# Shaping a nanobody against a tyrosine-protein phosphatase

The target is a tyrosine-protein phosphatase from Amycolatopsis, possibly a single domain of it: MDRSRWVDWEGFFNARDLGGLPTRDGRVTRFGAFFRSAQPGFVTEAGWAAARAAGLRTVVDLRNAEEIREEAPPREITRLEIPLDDQEDAEFWRHIKENGLDGSPLYYRPFLARKANRCAALITALARAEPGVLFHCGAGRDRAGLTTLLVLSLAGVPAETIAEDYELSTRALVPLFARLGEPDQGPMIAVMLARHGTTARAAILATLGEFDARALLLEAGVEEADLDSIRDRLVA

The starting binder is a nanobody of 116 residues: QLQLVESGGGLVQAGGSMRLSCAASGTGKIYSMGWHRQAPGKQRELVAKIYDDGTKYDDSVKGRFTISRDNTKNTVYLQMNSLKVEDTAVYYCAATVGQFSWSIYWGQGTQVTVSS

In silico complex, binder last:
């Protein structure tokens, strides 16, 4: 491998570049356009300096406001708050939890069906942010995984590659859980997926099987120019 | 939506004791609560964590610190004994809500200063 997608910015967890991925039309996604990670609460001054040196300009925080307790990034890095979950829709999230759909891609299809407006706001913000954009949530797995699914779909990355990227989070989260004193969630998530007769990979593939990210986002109100900007930053 | 409020910090002499409290309010089932600390110029580090079925301690505090929980008040406590100057830090309460739809919440922090 010529260039690693993993970043070595101190204190970033589950952190990687969306570059170096094949597209259906034979291109490769560009490094430095979009990054994903877990919450930046452990990022050091050196970590921010390394990220800035690598071209990071904008951090998009997908978390609800009450999850945020760390200091803002350095002044040279713009921070945008774009809460994704729509947590006030208690009925939706109770349904997701009661049916064991949380913590894995199993909630993505119902979320995309019901929360396309939130996805539209997010994609519009990503398109208009100063390039060199990192998006994150708490773990960088679920909300960031859905964001990655949308962004890579717009770039023409194949469903198999998107699923492989999602799968990276299972191992990459072990150090974050250790740092937080939390048990690793991987085994129990695998049990819940098995109860649904599936895997994380299969759930991603099922989500993408009849999925047209561009059509979904246009219907939800994203401008064509903004969708083109996302694609062009990754594959132009 | 969860809020965490720490109390009990302050100044103490080395060898002394102090008890921190963290009360949680809001919605959602809390699966774990704990304490992290951040000394000047250092990264925030785990101190102690309590789960429904156990506890975990950083090696530097084992035998000196005890974490406990009052589930009727959604409150976690950190009893800190035999305090050392190295224990000086801002102590942050943290709580995990939801088993799989992982959300972690932090308090604002409380200063603990250990003088020699």
């Amino acid at each position: 491998m010529d260039r690693s997608r993993w970043v070595d910015w101190e204190g970033f967890f589950n952190a990687r570049d969306l570059g170096g991925l094949p597209t259906r039309d034979g291109r490769v996604t560009r490094f430095g356009a979009f990054f994903r990670s877990a919450q930046p609460g452990f990022v050091t001054e050196a970590g921010w300096a390394a990220a800035r040196a690598a071209g990071l300009r904008t951090v998009v925080d997908l978390r609800n406001a009450e999850e945020i307790r760390e200091e803002a990034p350095p002044r040279e890095i713009t921070r945008l708050e774009i809460p994704l979950d729509d947590q006030e829709d208690a009925e939706f999230w109770r349904h997701i939890k009661e049916n064991g759909l949380d913590g894995s891609p199993l909630y993505y299809r119902p979320f995309l069906a019901r929360k396309a407006n939130r996805c539209a706001a997010l994609i519009t913000a990503l398109a208009r942010a100063e390039p060199g954009v990192l998006f994150h949530c708490g773990a960088g797995r679920d909300r960031a995984g859905l964001t990655t699914l949308l962004v890579l779909s717009l770039a023409g990355v194949p469903a198999e590659t998107i699923a492989e990227d999602y799968e990276l989070s299972t191992r990459a989260l072990v150090p974050l859980f250790a740092r937080l004193g939390e048990p690793d969630q991987g085994p129990m998530i695998a049990v819940m997926l098995a109860r649904h007769g599936t895997t994380a990979r299969a759930a991603i593939l099922a989500t993408l099987g009849e999925f047209d990210a561009r059509a979904l986002l246009l219907e939800a109100g994203v401008e064509e120019a903004d969708l083109d900007s996302i694609r062009d930053r990754l594959v132009a | 939506q969860l809020q965490l409020v720490e109390s009990g910090g302050g100044l103490v002499q080395a060898g002394g004791s102090m008890r921190l409290s963290c009360a949680a309010s809001g919605t959602g089932k809390i699966y774990s609560m704990g304490w992290h600390r951040q000394a000047p110029g250092k990264q925030r580090e785990l101190v102690a964590k309590i789960y429904d079925d156990g506890t975990k301690y950083d090696d530097s505090v084992k035998g000196r610190f005890t974490i406990s929980r009052d589930n009727t008040k959604n409150t976690v406590y950190l009893q800190m004994n035999s305090l050392k100057v190295e224990d000086t830090a801002v102590y942050y309460c943290a709580a995990t809500v939801g088993q799989f739809s992982w959300s972690i919440y932090w308090g604002q922090g409380t200063q603990v200063t250990v003088s020699s």

The site combines a nonpolar patch, around target F177 and L180, with charged residues such as E66, E67, D102 and E182. The binder's third complementarity-determining region (CDR3) lays W102 and I104 against the patch. Its S32 in CDR1 and K49 in CDR2 engage target E182, while the framework reaches target F42 and R179. Numbering runs sequentially along each chain and follows no antibody scheme.

All structures, and every gain or loss in binding, come from computation and have not been checked by experiment. Each trial is compared with the parent, the best design up to that point.

## CDR3 and neighboring loops

Trial 1 makes Q99M and Y105T in CDR3 and is predicted to impair binding. In the parent, Q99 forms a backbone hydrogen bond with target Q185, and Y105 rests against target E66 and E67. Threonine may be too short to cover that surface, but the variant cannot be placed reliably, so the cause is uncertain.

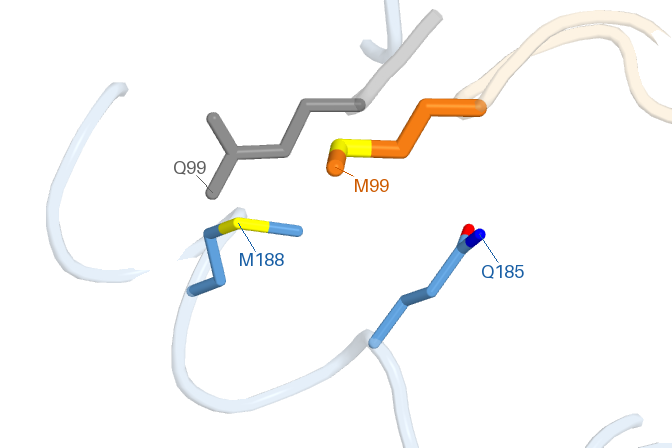
Q99M is shown near target Q185 and M188, with the old side chain gray, the new one orange and target residues blue. Throughout, dashed lines are the polar contacts of just the one model drawn; the discussion ignores those that don't recur across predictions.

Trial 2, S103Q in CDR3, leaves predicted binding about level, and the parent stays. Serine grazes target E67, while glutamine grazes target D85. Exchanging one marginal contact for another apparently matters little.

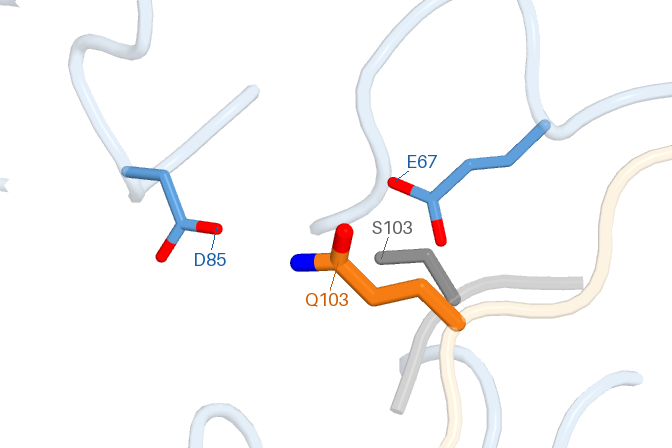
S103Q is shown with target E67 and D85.

With T96R and I104T in CDR3, trial 3 comes out behind in the prediction. The parent's T96 hydrogen-bonds to target E182, and I104 lies against target L180. Arginine may be too bulky despite its complementary charge, or threonine too small and polar. No dependable structure emerges to distinguish these possibilities.

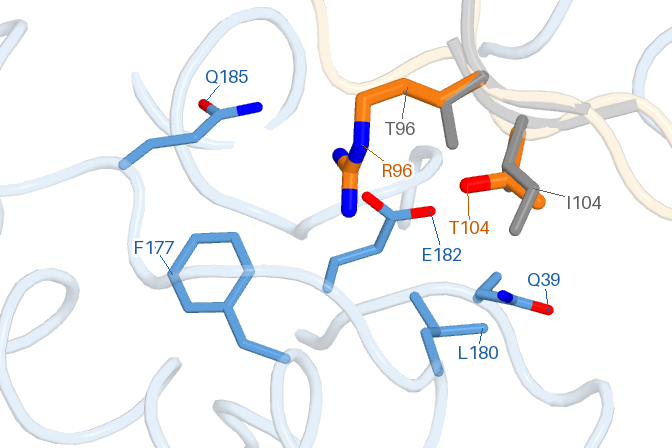
T96R and I104T appear with target Q39, F177, L180 and E182.

Trial 4 pairs K56L in CDR2 with F100R in CDR3 and is predicted to boost binding. Leucine settles against target G181, which lysine hardly reaches, and binder Y31 gains contact with target P183. Arginine gives up the ring's packing against target M188, I189 and M192 and only brushes D102, so its contacts do not explain the result. Both replacements enter the parent.

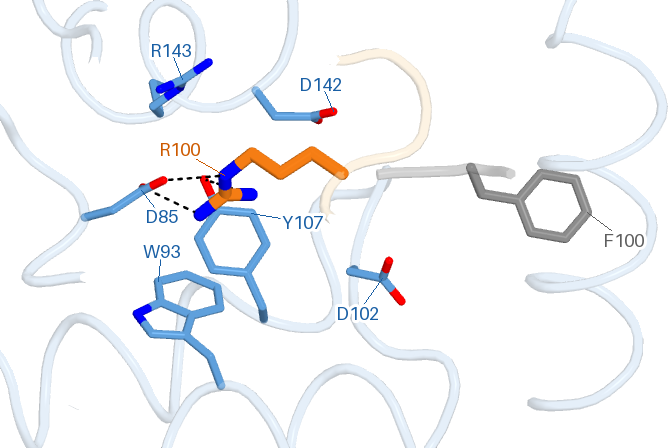
F100R is shown near target W93, D102 and Y107, with the old binder laid onto the new pose.

In trial 5, the CDR3 replacements R100E and I104L make the modelled interaction much weaker. The parent has R100 near target D102 and I104 against target L180. Glutamate could be repelled by that aspartate, whereas leucine is a conservative change. This remains an inference, as the variant has no trustworthy placement.

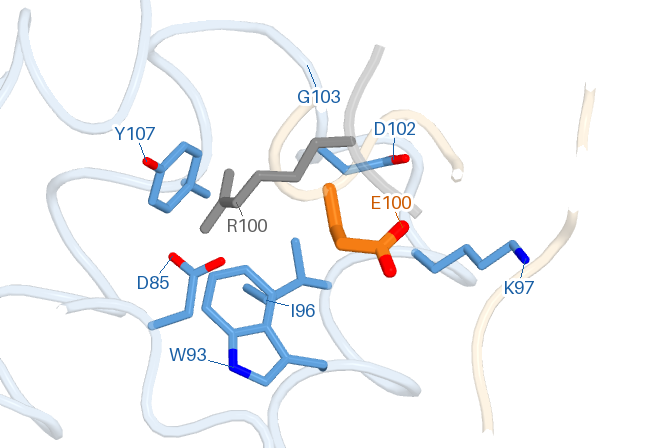
R100E appears with target D85, K97 and D102.

Trial 6 introduces T96I and W102F in CDR3 and comes out ahead in the prediction. Isoleucine still touches target E182, though it cannot form threonine's hydrogen bond. Phenylalanine keeps tryptophan's contacts with target A139, F177 and L180 while releasing G138, L176 and Q185. The smaller ring may fit the patch more comfortably, but neither replacement is tested alone. Both are kept.

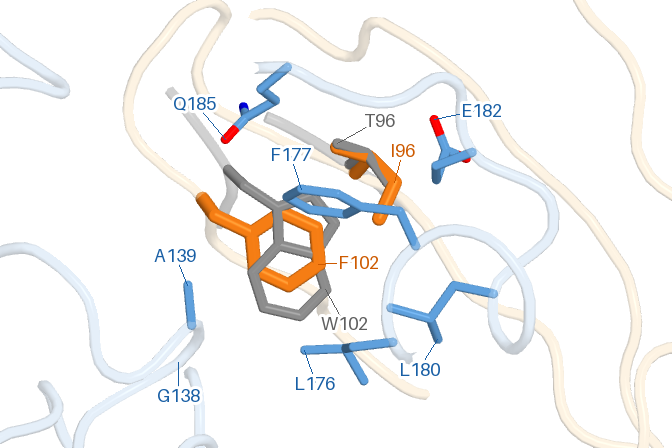
W102F and T96I are shown with target A139, F177, L180 and E182.

Trial 7 combines Y31D in CDR1 with R100P and S103Q in CDR3, and the modelled interaction gets stronger. Binder position 31 has no lasting contact before or after. In this parent, R100 forms a salt bridge with target D102. Proline loses it but retains packing against target D102, M188 and M192, adds G103 and I189, and may stiffen the loop. Binder Q103 leans on target E67 in place of serine's hydrogen bond, and S101 gains a hydrogen bond to target D102. All three replacements carry forward.

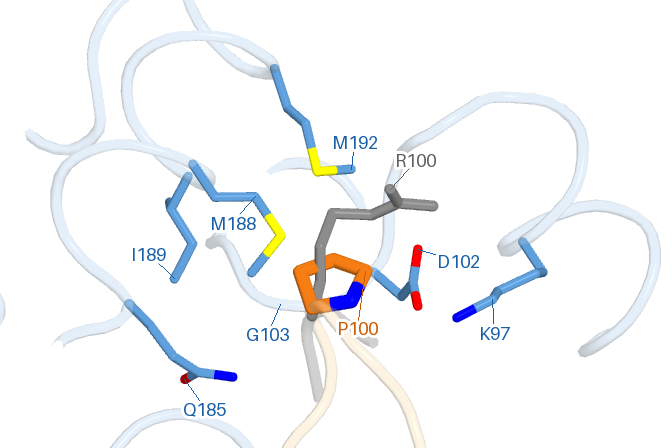
R100P appears among target D102, G103, M188, I189 and M192.

## The nonpolar patch and its rim

Trial 8, G98F with F102I in CDR3, is predicted to diminish binding. Where glycine only skims target K97, F98 meets target E182 and Q185. I102 keeps target A139 and F177 and adds a backbone hydrogen bond to R143, but loses L180. A branched side chain may cover the patch less well than a ring, although F98 could also be responsible.

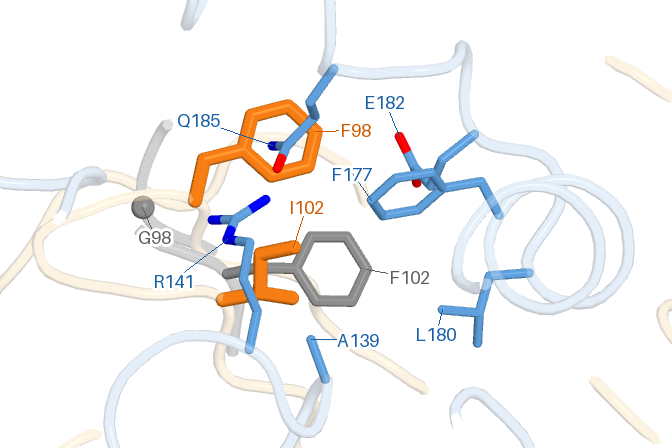
F102I and G98F are shown with target A139, F177, L180, E182 and Q185.

Trial 9, G98Y with I104L in CDR3, is predicted to improve binding. Tyrosine fills space beside target Q185 and M188 and hydrogen-bonds to E182, plausibly suiting this partly polar rim. Leucine keeps isoleucine's contact with target L180, though not with Q39. The pair joins the parent. Since L104 is tolerated here, R100E becomes the likelier cause of the predicted loss in trial 5.

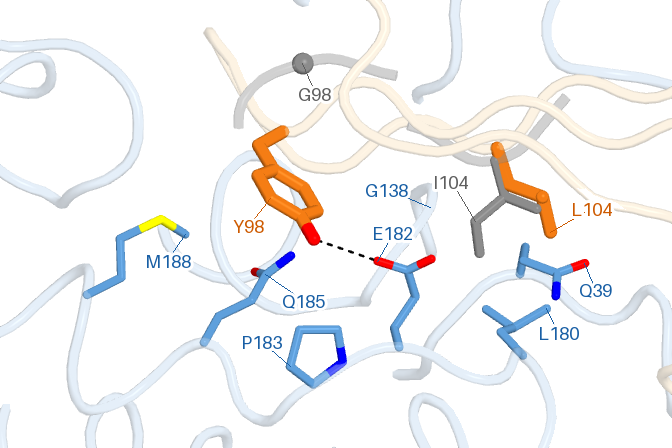
I104L and G98Y appear with target Q39, L180, E182, Q185 and M188.

The CDR3 replacements P100L and Y105F put trial 10 behind in the prediction. Both preserve their local contacts, L100 with target W93 and G103, and F105 with target E66 and E67. Between them, however, binder S101 and F102 lose their hydrogen bonds to target R143. Removing proline's constraint may shift the loop, though the missing tyrosine hydroxyl could also matter.

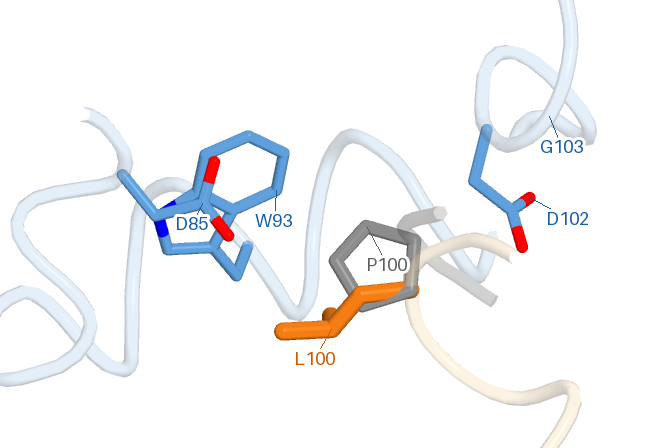
P100L is shown beside target W93, D102 and G103.

Trial 11 makes S101A and F102M in CDR3 and is predicted to impair binding severely. Alanine stays against target D142 and touches G103, but lacks the hydroxyl for serine's hydrogen bond to R143. Methionine still reaches target A139, F177 and L180, yet its position loses the backbone hydrogen bond to R143. Lost polar anchoring and a flexible chain in place of a ring may both contribute.

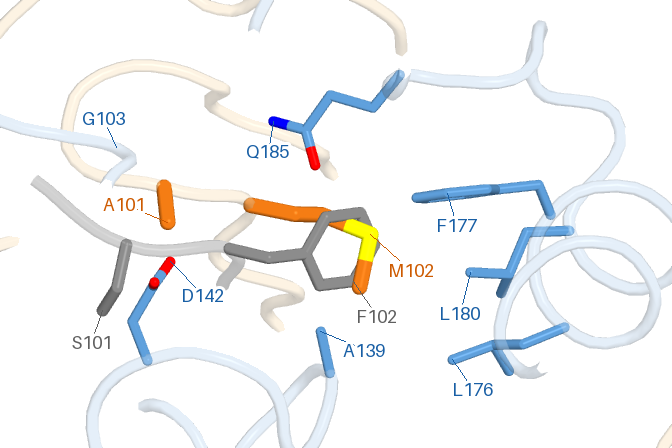
F102M and S101A appear with target A139, D142, F177 and L180.

## The charged surroundings

In trial 12, with I96N, Q99N and Y105K in CDR3, the modelled interaction gets weaker. N96 gains a hydrogen bond to target E182 but loses isoleucine's contact with L180. The shorter N99 leaves target D102 and scarcely reaches W93. K105 forms a salt bridge with target E66 but no longer covers E67. The new polar bonds seem not to repay the lost packing.

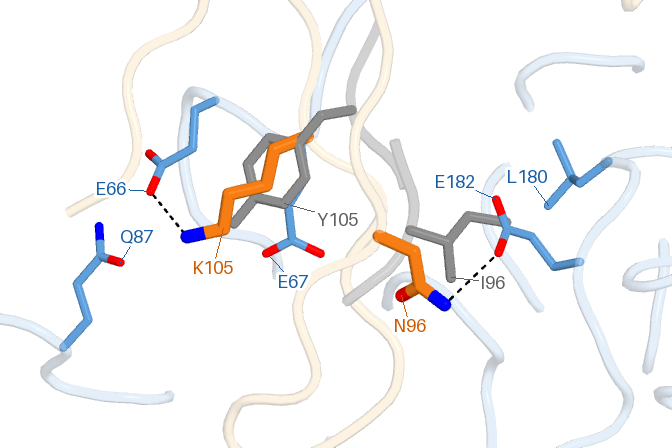
Y105K and I96N are shown with target E66, E67, L180 and E182.

Trial 13 joins Y51D in CDR2 to Q103R in CDR3 and roughly ties in the prediction, so the parent stands. Glutamine simply touches target E67, whereas arginine forms salt bridges with E67 and D85 while approaching the positive R143. Aspartate forfeits tyrosine's hydrogen bond to the backbone of target G181 and sits near the negative E182. Attractions and penalties may cancel.

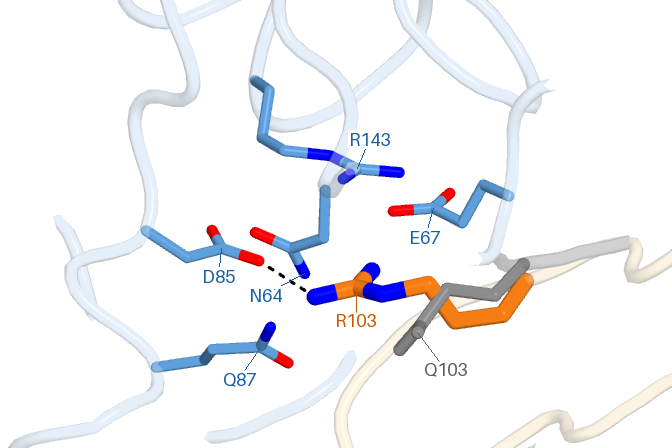
Q103R appears with target E67, D85 and R143.

Trial 14 brings together L56S in CDR2 and S101N and F102H in CDR3, and comes out far behind in the prediction. In the parent, L56 touches target G181, S101 hydrogen-bonds to target R143, and F102 covers the nonpolar patch. The more polar histidine may suit that patch poorly, but without a reliable structure the effects cannot be separated.

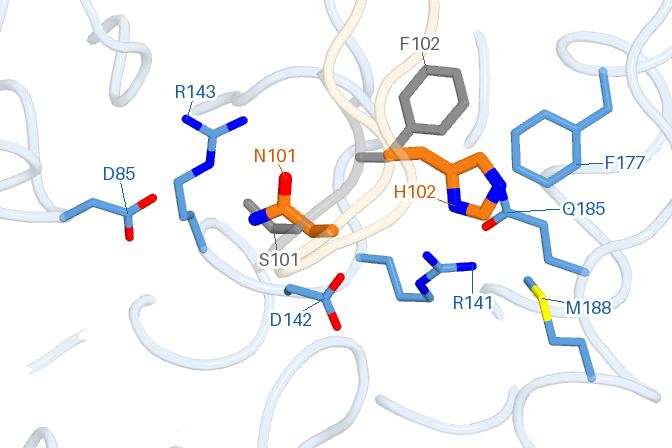
F102H and S101N are shown near target D142, R143 and F177, with the variant laid onto the parent's pose.

Trial 15 makes only Y98F in CDR3, which is predicted to diminish binding. The ring remains against target Q185, but the hydrogen bond to E182 and the contact with M188 disappear. Because the designs differ only by a hydroxyl, the comparison isolates that group, whose value probably lies in the hydrogen bond.

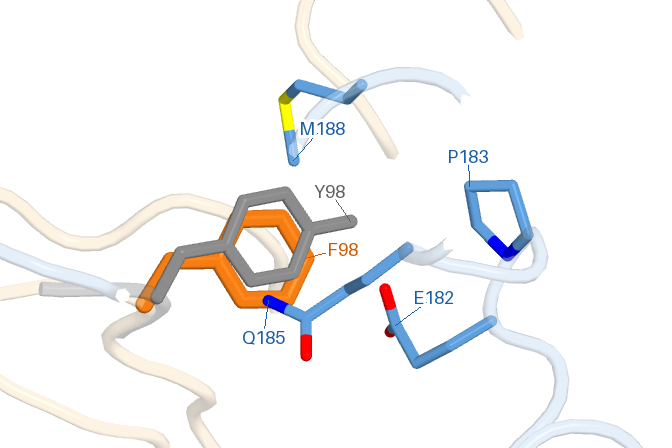
Y98F appears with target E182, Q185 and M188.

Trial 16 makes only Q99F in CDR3, which is predicted to boost binding. Glutamine touches target D102, and phenylalanine extends that contact to W93 and K97. A ring can pack against both tryptophan and the hydrocarbon stem of lysine, which apparently outweighs losing binder P100's backbone hydrogen bond to target G103 and binder I96's contact with target L180. The replacement is kept.

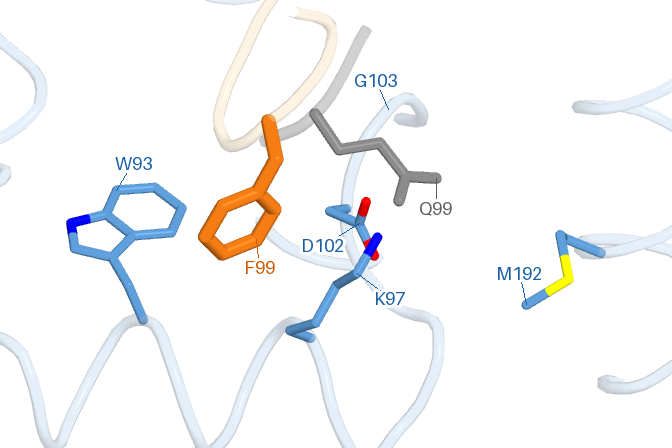
Q99F is shown with target W93, K97 and D102.

## The interface as a whole

The best design, from trial 16, comes out far ahead of the start in the prediction. It carries Y31D, K56L, T96I, G98Y, Q99F, F100P, W102F, S103Q and I104L.

Its sequence is: QLQLVESGGGLVQAGGSMRLSCAASGTGKIDSMGWHRQAPGKQRELVAKIYDDGTLYDDSVKGRFTISRDNTKNTVYLQMNSLKVEDTAVYYCAAIVYFPSFQLYWGQGTQVTVSS

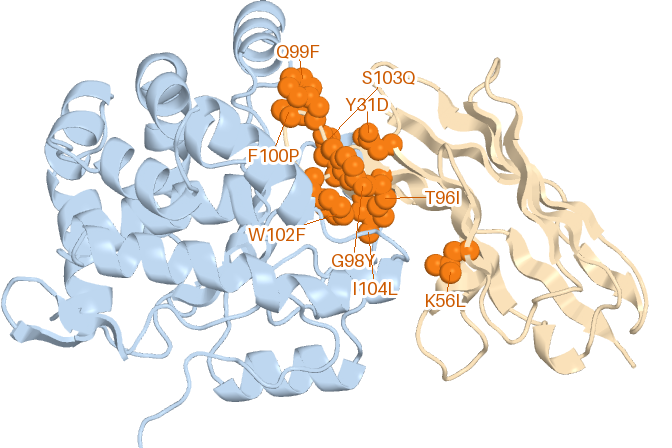
The final complex has the target in pale blue and the binder in pale orange, with side chains that differ from the start as orange spheres.

The predictions favor a CDR3 that combines broad packing with well-placed hydrogen bonds. Single replacements give the clearest support to tyrosine at binder position 98, bonding to target E182, and phenylalanine at 99, against target W93 and K97. Combined replacements suggest proline at binder position 100, serine at 101 near target R143, and isoleucine at 96, with F102 and L104 covering the nonpolar patch. Binder Y105 lies across target E66 and E67, while S32, K49 and W106 supply contacts that no trial tests directly.

The predictions disfavor removing the hydroxyl at binder position 98. Less certainly, they disfavor an acid at 100, a nonaromatic or polar residue at 102, and the sacrifice of packing for new hydrogen bonds or salt bridges.